# A nanobody on the helix and strand surface of a CopY-family repressor

The nanobody covers a mixed surface on its target, a CopY-family transcriptional repressor from Bacteroidota. Greasy side chains in a loop lie between a strand edge and a helix that offers tyrosines, a glutamine and glutamates. Repressors of this family bind DNA through a winged-helix domain. All the structures and effects described here are computed, and no experiment has tested them.

Target sequence: MEPRSLTRAEAEIMKILWQLGKAFIKDILAQMDDPKPAYTTVATFVRILEKKGIVAHNTYGNTHEFYPLISEQEYRKYEVQQLVENYFDNSVSNLVSFFMKDDNLKKSDLDDLAAFIEKNRSKS

Starting nanobody: EVQLQASGGGFVQPGGSLRLSCAASGSTFDANFMGWFRQAPGKEREFVSAINTRRGDISYYADSVKGRFTISRDNSKNTVYLQMNSLRAEDTATYYCAPITAALYLGKDGYWGQGTQVTVSS

Co-folded model of the target and the binder:
């Protein structure tokens, strides 16, 4: 029984932490869109992330500076894996087929996908 | 895919010490940090400590264990230790080690392994 999914608010905080590299709560709050949440609300979410092991801190005087323990690249990989698992039967080819059926795809998107596939094929 | 084996648990009196170890079988892994986590009966698994995988020169601790626990890494880069001093009843839990990766977020069944039991009781 281990709920590990991030809420929208938690994901916003993680995005800010990845952009800053490290931050005090006030720094995170300064980067958030208006209307800004209360300081204590941000602190609560950061503590939740810390309990999950996604964020850690060091202490400077009476304050904490927070650090992400998972890279943005690793988080994006997780999101794609969840998408494939939940909607495409754990099949990357089903995901690709879905995009290939989309008449609104730009040529540049198709070229990017082809290049990505070729790059990853050589790694396998 | 890499599974880590935690060991060194046992029964200890309050105020006592234990040293846990975590050895990776076979392969290196891409995580920036190795972590210790614990789960007491009826509670959610919680973060205990982390150490970076490159040189072991950056470490983090949950507030509840700071000053009492020390995470370290040996020169072989495949074994991480958790020195637990001044143990309290509240530290009773199954302790797990894991690379801190997207797999924590995914909640994969095989990710956590068996763990090692620490019981602090008079």
């Amino acid at each position: 029984m281990e709920p590990r999914s991030l809420t929208r608010a938690e994901a916003e905080i993680m995005k800010i932490l990845w952009q800053l590299g490290k931050a005090f709560i006030k720094d995170i709050l300064a980067q958030m869109d208006d209307p800004k949440p209360a300081y204590t609300t941000v602190a609560t979410f950061v503590r939740i992330l810390e309990k999950k092991g996604i964020v850690a801190h060091n202490t400077y005087g009476n304050t904490h500076e927070f650090y992400p323990l998972i890279s943005e690249q690793e988080y994006r990989k997780y999101e794609v894996q969840q998408l494939v698992e939940n909607y495409f039967d754990n099949s990357v080819s089903n995901l690709v087929s879905f995009f290939m059926k989309d008449d609104n795809l730009k040529k540049s998107d198709l070229d990017d996908l082809a290049a990505f596939i070729e790059k990853n094929r050589s790694k396998s | 895919e890499v599974q880590l084996q935690a060991s060194g648990g046992g029964f200890v009196q309050p105020g006592g010490s234990l040293r846990l170890s975590c050895a990776a079988s076979g392969s290196t892994f891409d995580a920036n940090f190795m972590g210790w986590f614990r789960q007491a009966p009826g509670k959610e698994r919680e973060f205990v400590s982390a150490i970076n995988t490159r040189r072991g020169d950056i470490s983090y601790y949950a507030d509840s264990v700071k000053g009492r626990f020390t995470i370290s890494r040996d020169n072989s880069k495949n074994t991480v230790y958790l020195q637990m001093n001044s143990l309290r009843a509240e530290d009773t839990a199954t302790y797990y080690c894991a690379p801190i990766t997207a797999a924590l977020y995914l909640g994969k069944d095989g990710y956590w392994g068996q763990g090692t039991q620490v019981t602090v009781s008079s």

Both chains are numbered sequentially from the first residue shown, not by an antibody scheme.

In the starting model, the nanobody's Phe33 (CDR1), Phe47 (framework) and Ile100 (CDR3) gather around the target's Leu69, and Ile100 also reaches the target's Ile70. Framework Tyr60 lies along the target's strands, near Ala56 and Tyr67. Farther along CDR3, Tyr105 and Leu106 rest on the target's Tyr78, and Lys108 forms a salt bridge with the target's Glu85.

## Phe33 in CDR1

The first mutant has isoleucine in place of Phe33, whose ring sits against the target's Leu69. It scores far below the parent, which stays as it is. The model cannot place the new side chain with confidence. Isoleucine is still hydrophobic, so the likely loss is the flat aromatic surface.

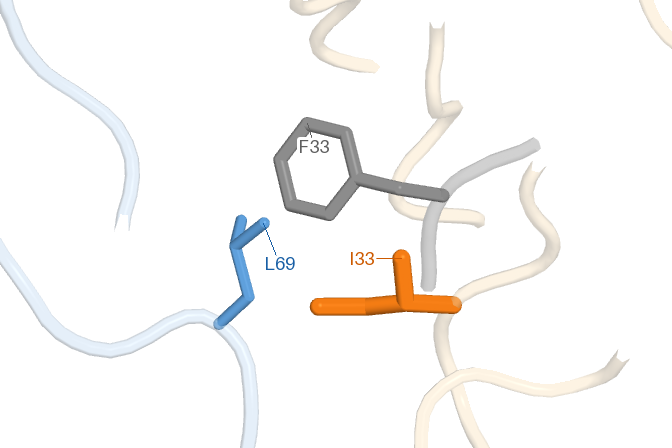
Isoleucine in place of Phe33, with the old side chain in gray, the new one in orange and the target's Leu69 in blue. Throughout, dashed lines are the polar contacts of just the one model drawn; some don't hold up in repeat predictions, and the text doesn't count them.

## Along the CDR3 loop

The next substitution is glycine in place of Ile100, which touches the target's Leu69 and Ile70. The mutant ranks worse than the parent and is set aside. Its position is not confidently modelled. Glycine has no side chain to cover the two hydrophobic target residues, which probably accounts for the drop.

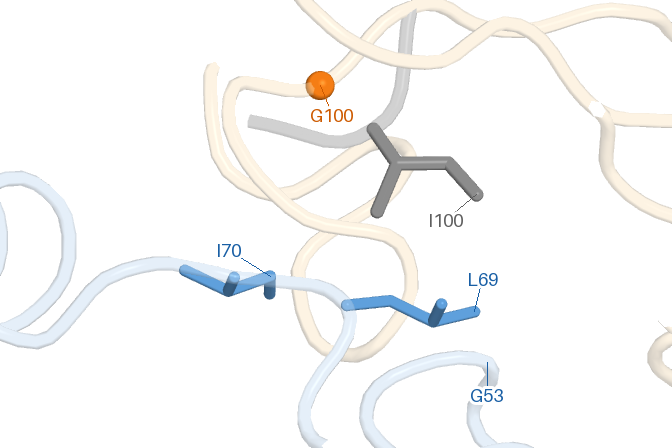
Glycine in place of Ile100, laid onto the earlier design's pose, near the target's Gly53, Leu69 and Ile70.

Another mutant carries isoleucine in place of Leu104, a residue with no steady contact on the target. Predicted affinity is essentially unchanged, and the parent is kept. Isoleucine only grazes the target's Lys52, while Ile100 loses its contact with the target's Ile70. Swapping one hydrophobic side chain for another of equal size is a mild change, consistent with the flat result.

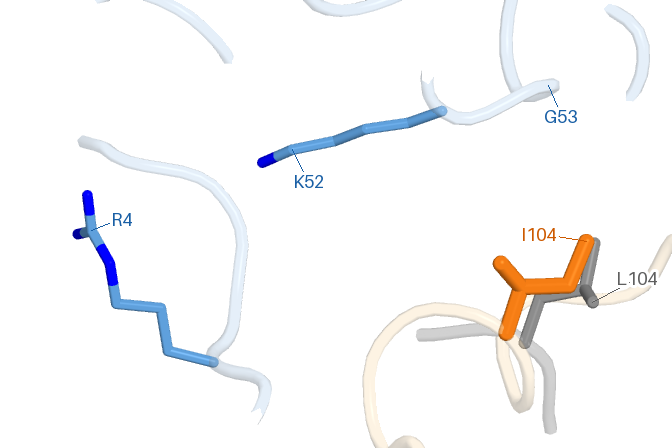
Isoleucine in place of Leu104, near the target's Arg4, Lys52 and Gly53.

At Leu106, which leans on the target's Tyr78, isoleucine is substituted. The mutant scores level with the parent, so nothing is carried forward. Isoleucine keeps the contact with Tyr78 and adds the target's Gln82, but nearby Tyr105 lets go of the target's Arg4. The hydrophobic character is preserved, which may be why little changes.

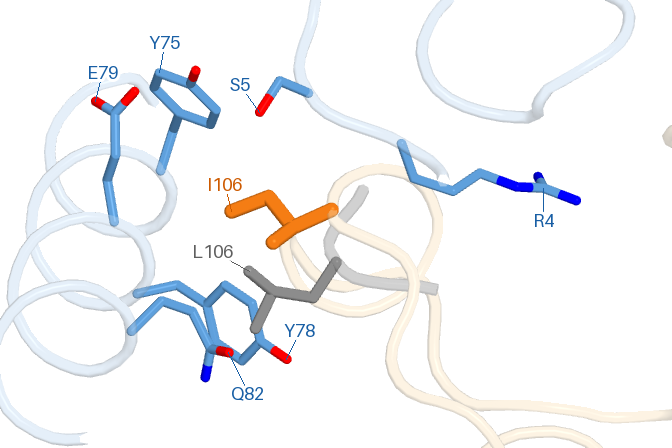
Isoleucine in place of Leu106, with the old binder laid onto the new pose, near the target's Tyr78 and Gln82.

Ile100 is tested again, now with leucine in its place; the parent's isoleucine still touches the target's Leu69 and Ile70. By the model, this mutant is less likely to bind, and the parent stands. Leucine has no confidently predicted placement. It matches isoleucine in size and greasiness, so hydrophobicity alone does not explain the result; side-chain shape may matter.

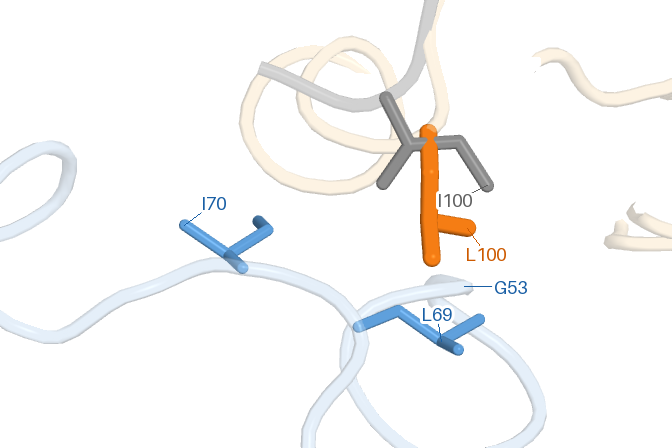
Leucine in place of Ile100, laid onto the earlier design's pose, near the target's Gly53, Leu69 and Ile70.

Arginine in place of Lys108 comes next, at the salt bridge with the target's Glu85. The substitution is predicted neither to stabilize nor to destabilize the complex noticeably, and the parent remains. Arginine makes the same salt bridge. Elsewhere, Ile100 loses the target's Ile70, and the backbone of Ala102 loses its hydrogen bond to the target's Glu74. Either positive charge seems to suit Glu85.

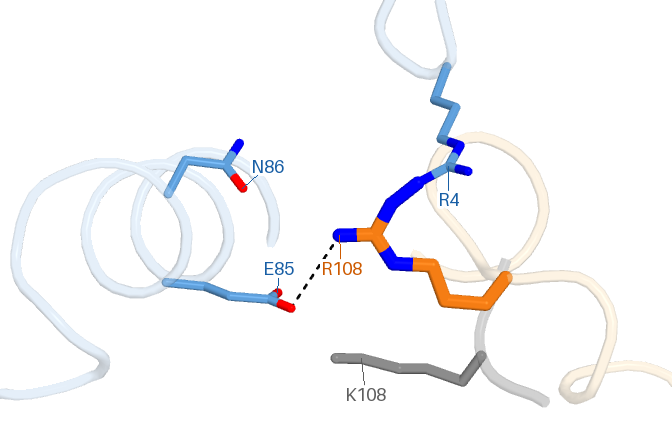
Arginine in place of Lys108, near the target's Arg4, Glu85 and Asn86.

One mutant combines two neighboring substitutions: alanine in place of Ile100, which covers the target's Leu69 and Ile70, and alanine in place of Thr101, which only brushes the target's Ile70 and Glu74. It ranks better than the parent and becomes the new parent, carrying both alanines.

The pose shifts. Ala100 keeps Leu69, Ala101 settles against Glu74, Ala103 meets the target's Gly53, and Leu104 gains the target's Ile70 and Tyr75. In exchange, Phe37 leaves Gly53, Phe47 loses its backbone hydrogen bond with the target's Lys51, and Asp63 loses one to the target's His57. Smaller side chains may let the loop sit closer, though the two substitutions cannot be credited separately.

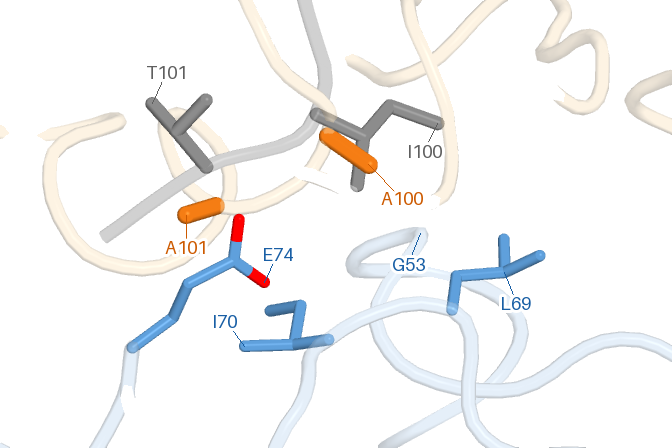
Alanines in place of Ile100 and Thr101, near the target's Gly53, Leu69, Ile70 and Glu74.

A second double mutant has aspartate in place of Ala103, which sits against the target's Gly53, and leucine in place of Tyr105, which stacks near the target's Tyr78 and hydrogen-bonds to its Gln81. Predicted affinity falls heavily, and the parent is retained. Neither new side chain is placed with confidence. Aspartate brings a charge to a snug nonpolar contact, and leucine cannot make the tyrosine's hydrogen bond, but the pair does not show which change costs more.

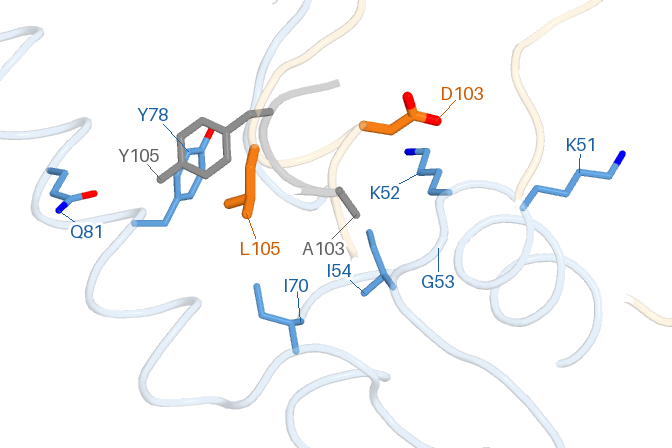
Aspartate in place of Ala103 and leucine in place of Tyr105, near the target's Gly53, Tyr78 and Gln81.

Tyr105 also appears alone, with asparagine in its place; the tyrosine's contacts are the target's Tyr78 and Gln81. The mutant and the parent score about the same, and the parent is kept. Asparagine still rests on Tyr78 but no longer hydrogen-bonds to Gln81. By this prediction, neither that bond nor the aromatic ring is indispensable.

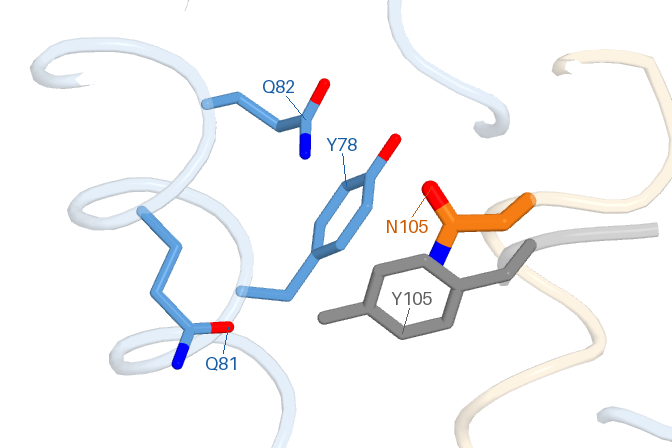
Asparagine in place of Tyr105, near the target's Tyr78, Gln81 and Gln82.

## Asn32 and Gly110, at the margins

In CDR1, glutamate takes the place of Asn32, which makes only slight contact with the target's Glu74. The mutant scores above the parent, and Glu32 is carried forward.

Glu32 itself has no steady contact with the target. Around it, Phe33 gains the target's Tyr67, and Tyr60 gains a hydrogen bond and close contact with the target's Glu50. Tyr60 gives up Leu69, and Ala103 gives up Gly53. Any benefit therefore looks indirect, and the contacts do not say how it arises.

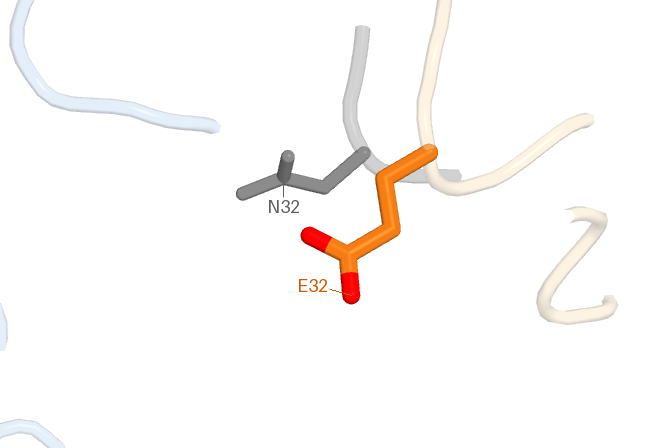
Glutamate in place of Asn32, where no target residue is close enough to be drawn.

Near the end of CDR3, aspartate replaces Gly110, which has no steady contact with the target. This mutant is more likely to bind, by the model, and becomes the parent, now with Glu32, Ala100, Ala101 and Asp110.

Asp110 does not touch the target either. Ala50 in CDR2 gains the target's Leu69, while Asp63 loses a salt bridge with the target's Arg47. An effect within the nanobody is possible, but the contacts leave the cause open.

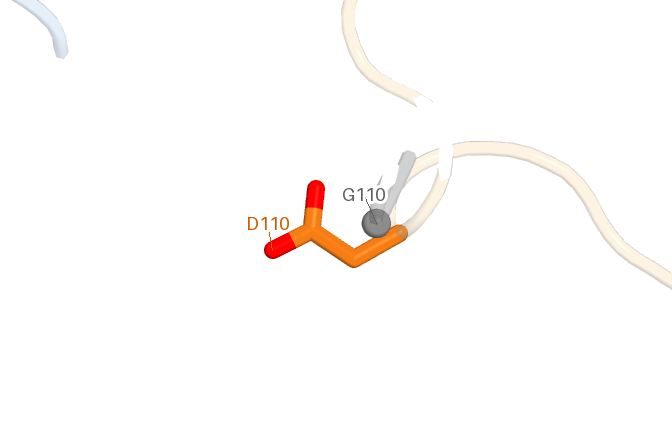
Aspartate in place of Gly110, where no target residue is close enough to be drawn.

## Tyr105 and Phe33, at either end of the contact

Tyr105, still on the target's Tyr78 and hydrogen-bonded to its Gln81, is replaced by tryptophan. The mutant ranks level with the parent, which does not change. Tryptophan touches both target residues but without the hydrogen bond. Its larger aromatic surface may make up for that.

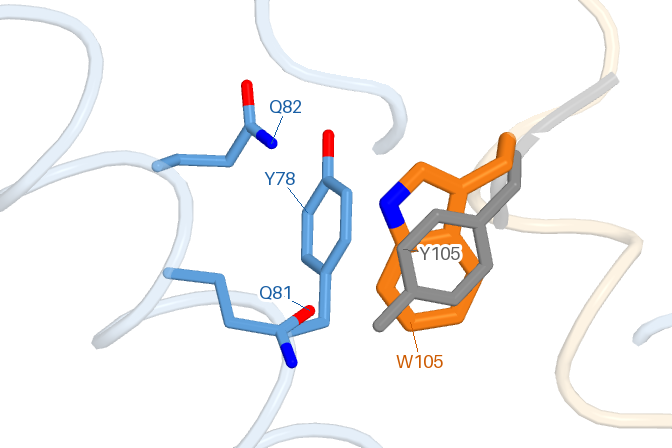
Tryptophan in place of Tyr105, near the target's Tyr78, Gln81 and Gln82.

Arginine in place of Phe33 puts a positive charge where the ring covers the target's Tyr67 and Leu69. The substitution is predicted to destabilize the complex, and the parent stays.

The pose moves. Arginine's side chain hydrogen-bonds to the backbone of Leu69 and forms a salt bridge with the target's Glu74; Lys108 also gains a salt bridge with the target's Glu2, and Ala103 regains Gly53. Against this, Ala100 leaves Leu69, Ala101 leaves Ile70, and Tyr60 loses its hydrogen bond to His57. The new polar contacts apparently do not repay the lost hydrophobic ones.

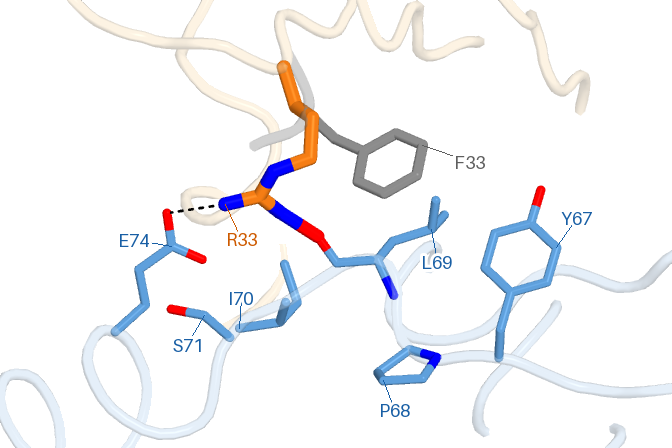
Arginine in place of Phe33, near the target's Tyr67, Leu69 and Glu74.

## The middle of CDR3 and its neighbors

Glutamate is placed at Ala103, a small residue that lightly meets the target's Lys52, Gly53 and Ile54. The mutant scores far below the parent and is dropped. Glutamate finds only light contact with the target's Arg4 and Lys52, and no salt bridge. Phe33 loses Tyr67, and Tyr60 trades its hydrogen bonds to Glu50 and His57 for contact with Tyr67 and Leu69. A large charged group probably fits poorly here, even beside positive target residues.

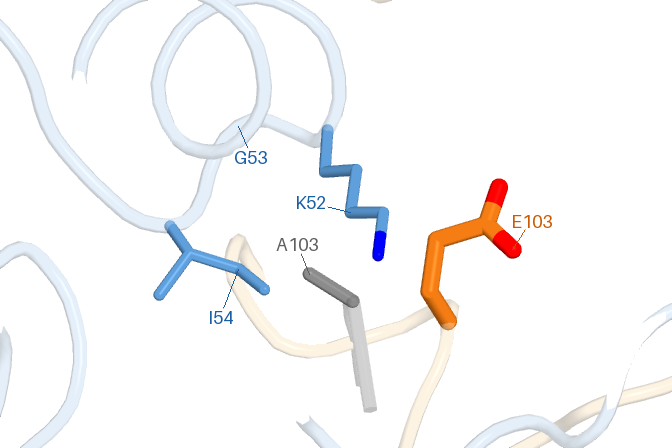
Glutamate in place of Ala103, near the target's Lys52, Gly53 and Ile54.

Methionine in place of Tyr105 is the next mutant, at the same contacts with the target's Tyr78 and Gln81. It ranks worse than the parent, which is kept. Methionine holds on to Tyr78 but not the hydrogen bond to Gln81; Ala50 also loses Leu69, and Tyr60 its hydrogen bond to His57. Since asparagine gives up the Gln81 bond at no predicted cost, that loss alone is a poor explanation.

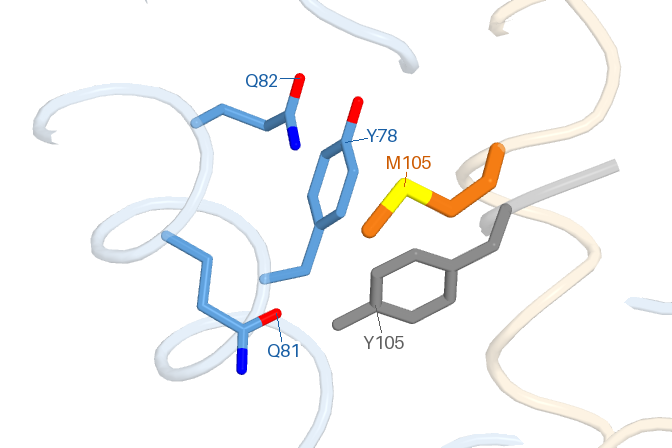
Methionine in place of Tyr105, near the target's Tyr78, Gln81 and Gln82.

Leu104, which now nestles among the target's Ile70, Tyr75 and Tyr78, gives way to tyrosine. Predicted affinity drops by a wide margin, and the parent is unchanged. The pose shifts, and tyrosine turns to the target's Arg4, Lys52 and Ile54, with a side-chain hydrogen bond to Arg4's backbone. Phe33 loses Tyr67, Phe47 loses Gly53 and Ala50 loses Leu69. The bulkier, more polar side chain seems not to fit leucine's hydrophobic site.

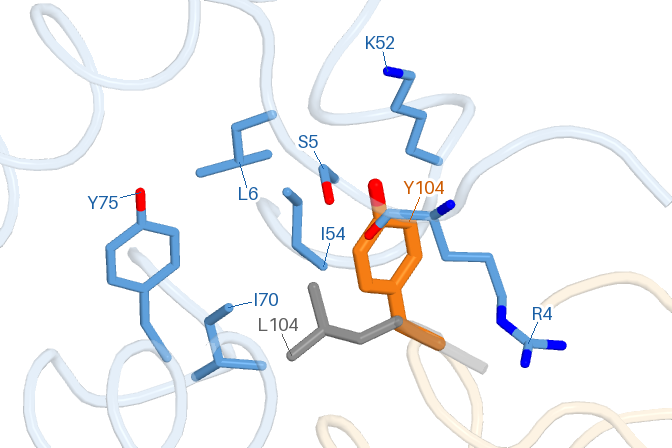
Tyrosine in place of Leu104, near the target's Arg4, Lys52, Ile54, Ile70 and Tyr75.

Leucine in place of Phe33 tests the contact with the target's Tyr67 and Leu69 once more. The mutant is far less likely to bind, by the model, and is not adopted. Leucine keeps Leu69 but not Tyr67. Ala50 also leaves Leu69, and Tyr60 loses its contacts with His57 while gaining Leu69. As with isoleucine, a greasy side chain without a ring appears insufficient.

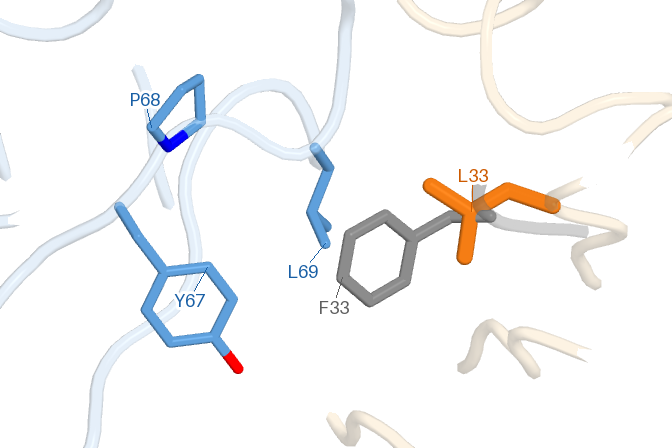
Leucine in place of Phe33, near the target's Tyr67, Pro68 and Leu69.

Serine in place of Ala103 is a small change, at light contacts with the target's Lys52, Gly53 and Ile54. Even so, it ranks far worse than the parent, which is retained. Serine's side chain hydrogen-bonds to the backbone of Lys52 and Gly53, yet Tyr60 loses its hydrogen bonds to Glu50 and His57. Polarity may be unwelcome here, but the contacts do not fully explain so large a fall.

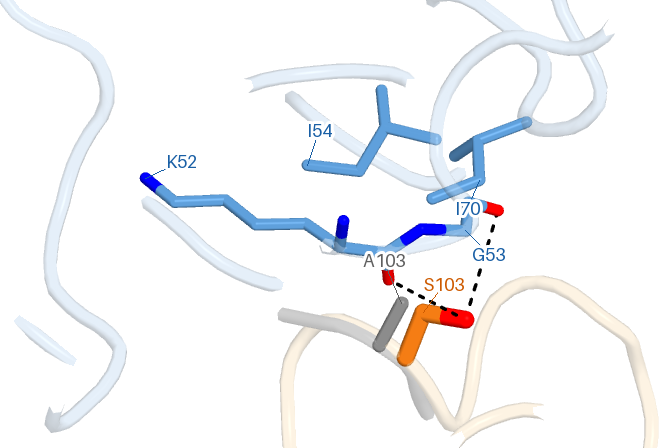
Serine in place of Ala103, near the target's Lys52, Gly53, Ile54 and Ile70.

## The assembled interface

The best design overall is the parent with glutamate at 32, alanine at 100 and 101, and aspartate at 110. It ranks far better than the starting nanobody, and its predicted interface carries moderate confidence.

Best design: EVQLQASGGGFVQPGGSLRLSCAASGSTFDAEFMGWFRQAPGKEREFVSAINTRRGDISYYADSVKGRFTISRDNSKNTVYLQMNSLRAEDTATYYCAPAAAALYLGKDDYWGQGTQVTVSS

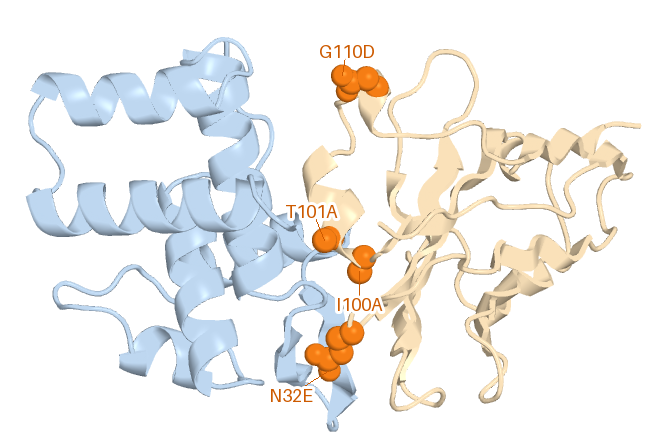
The whole final complex, with the target in pale blue, the binder in pale orange and the side chains that differ from the start as orange spheres.

## What this target wants from a binder

The predictions favor an aromatic side chain at binder position 33, over the target's Tyr67 and Leu69: isoleucine, leucine and arginine all lose ground. They favor a small, nonpolar residue at 103, by the target's Gly53. Serine and glutamate each fare far worse there, and aspartate does too, though only alongside a change at 105.

At 104, a compact hydrophobic residue suits the target's Ile70, Tyr75 and Tyr78. Tyrosine is strongly disfavored; isoleucine is neutral, but was tried only before leucine settled into this site. Alanines at 100 and 101 help as a pair, with their separate shares unknown, while glycine or leucine alone at 100 does not.

Position 105, against the target's Tyr78, is more forgiving: asparagine and tryptophan match tyrosine, but methionine does not. A positive charge at 108 answers the target's Glu85, and lysine and arginine serve equally. Leucine and isoleucine are interchangeable at 106.

The acidic residues at 32 and 110 are also favored, though neither steadily touches the target and the reason is unclear. What the predictions advise against is trading the hydrophobic contacts around Leu69 and Ile70 for polar ones, even when new hydrogen bonds or salt bridges form.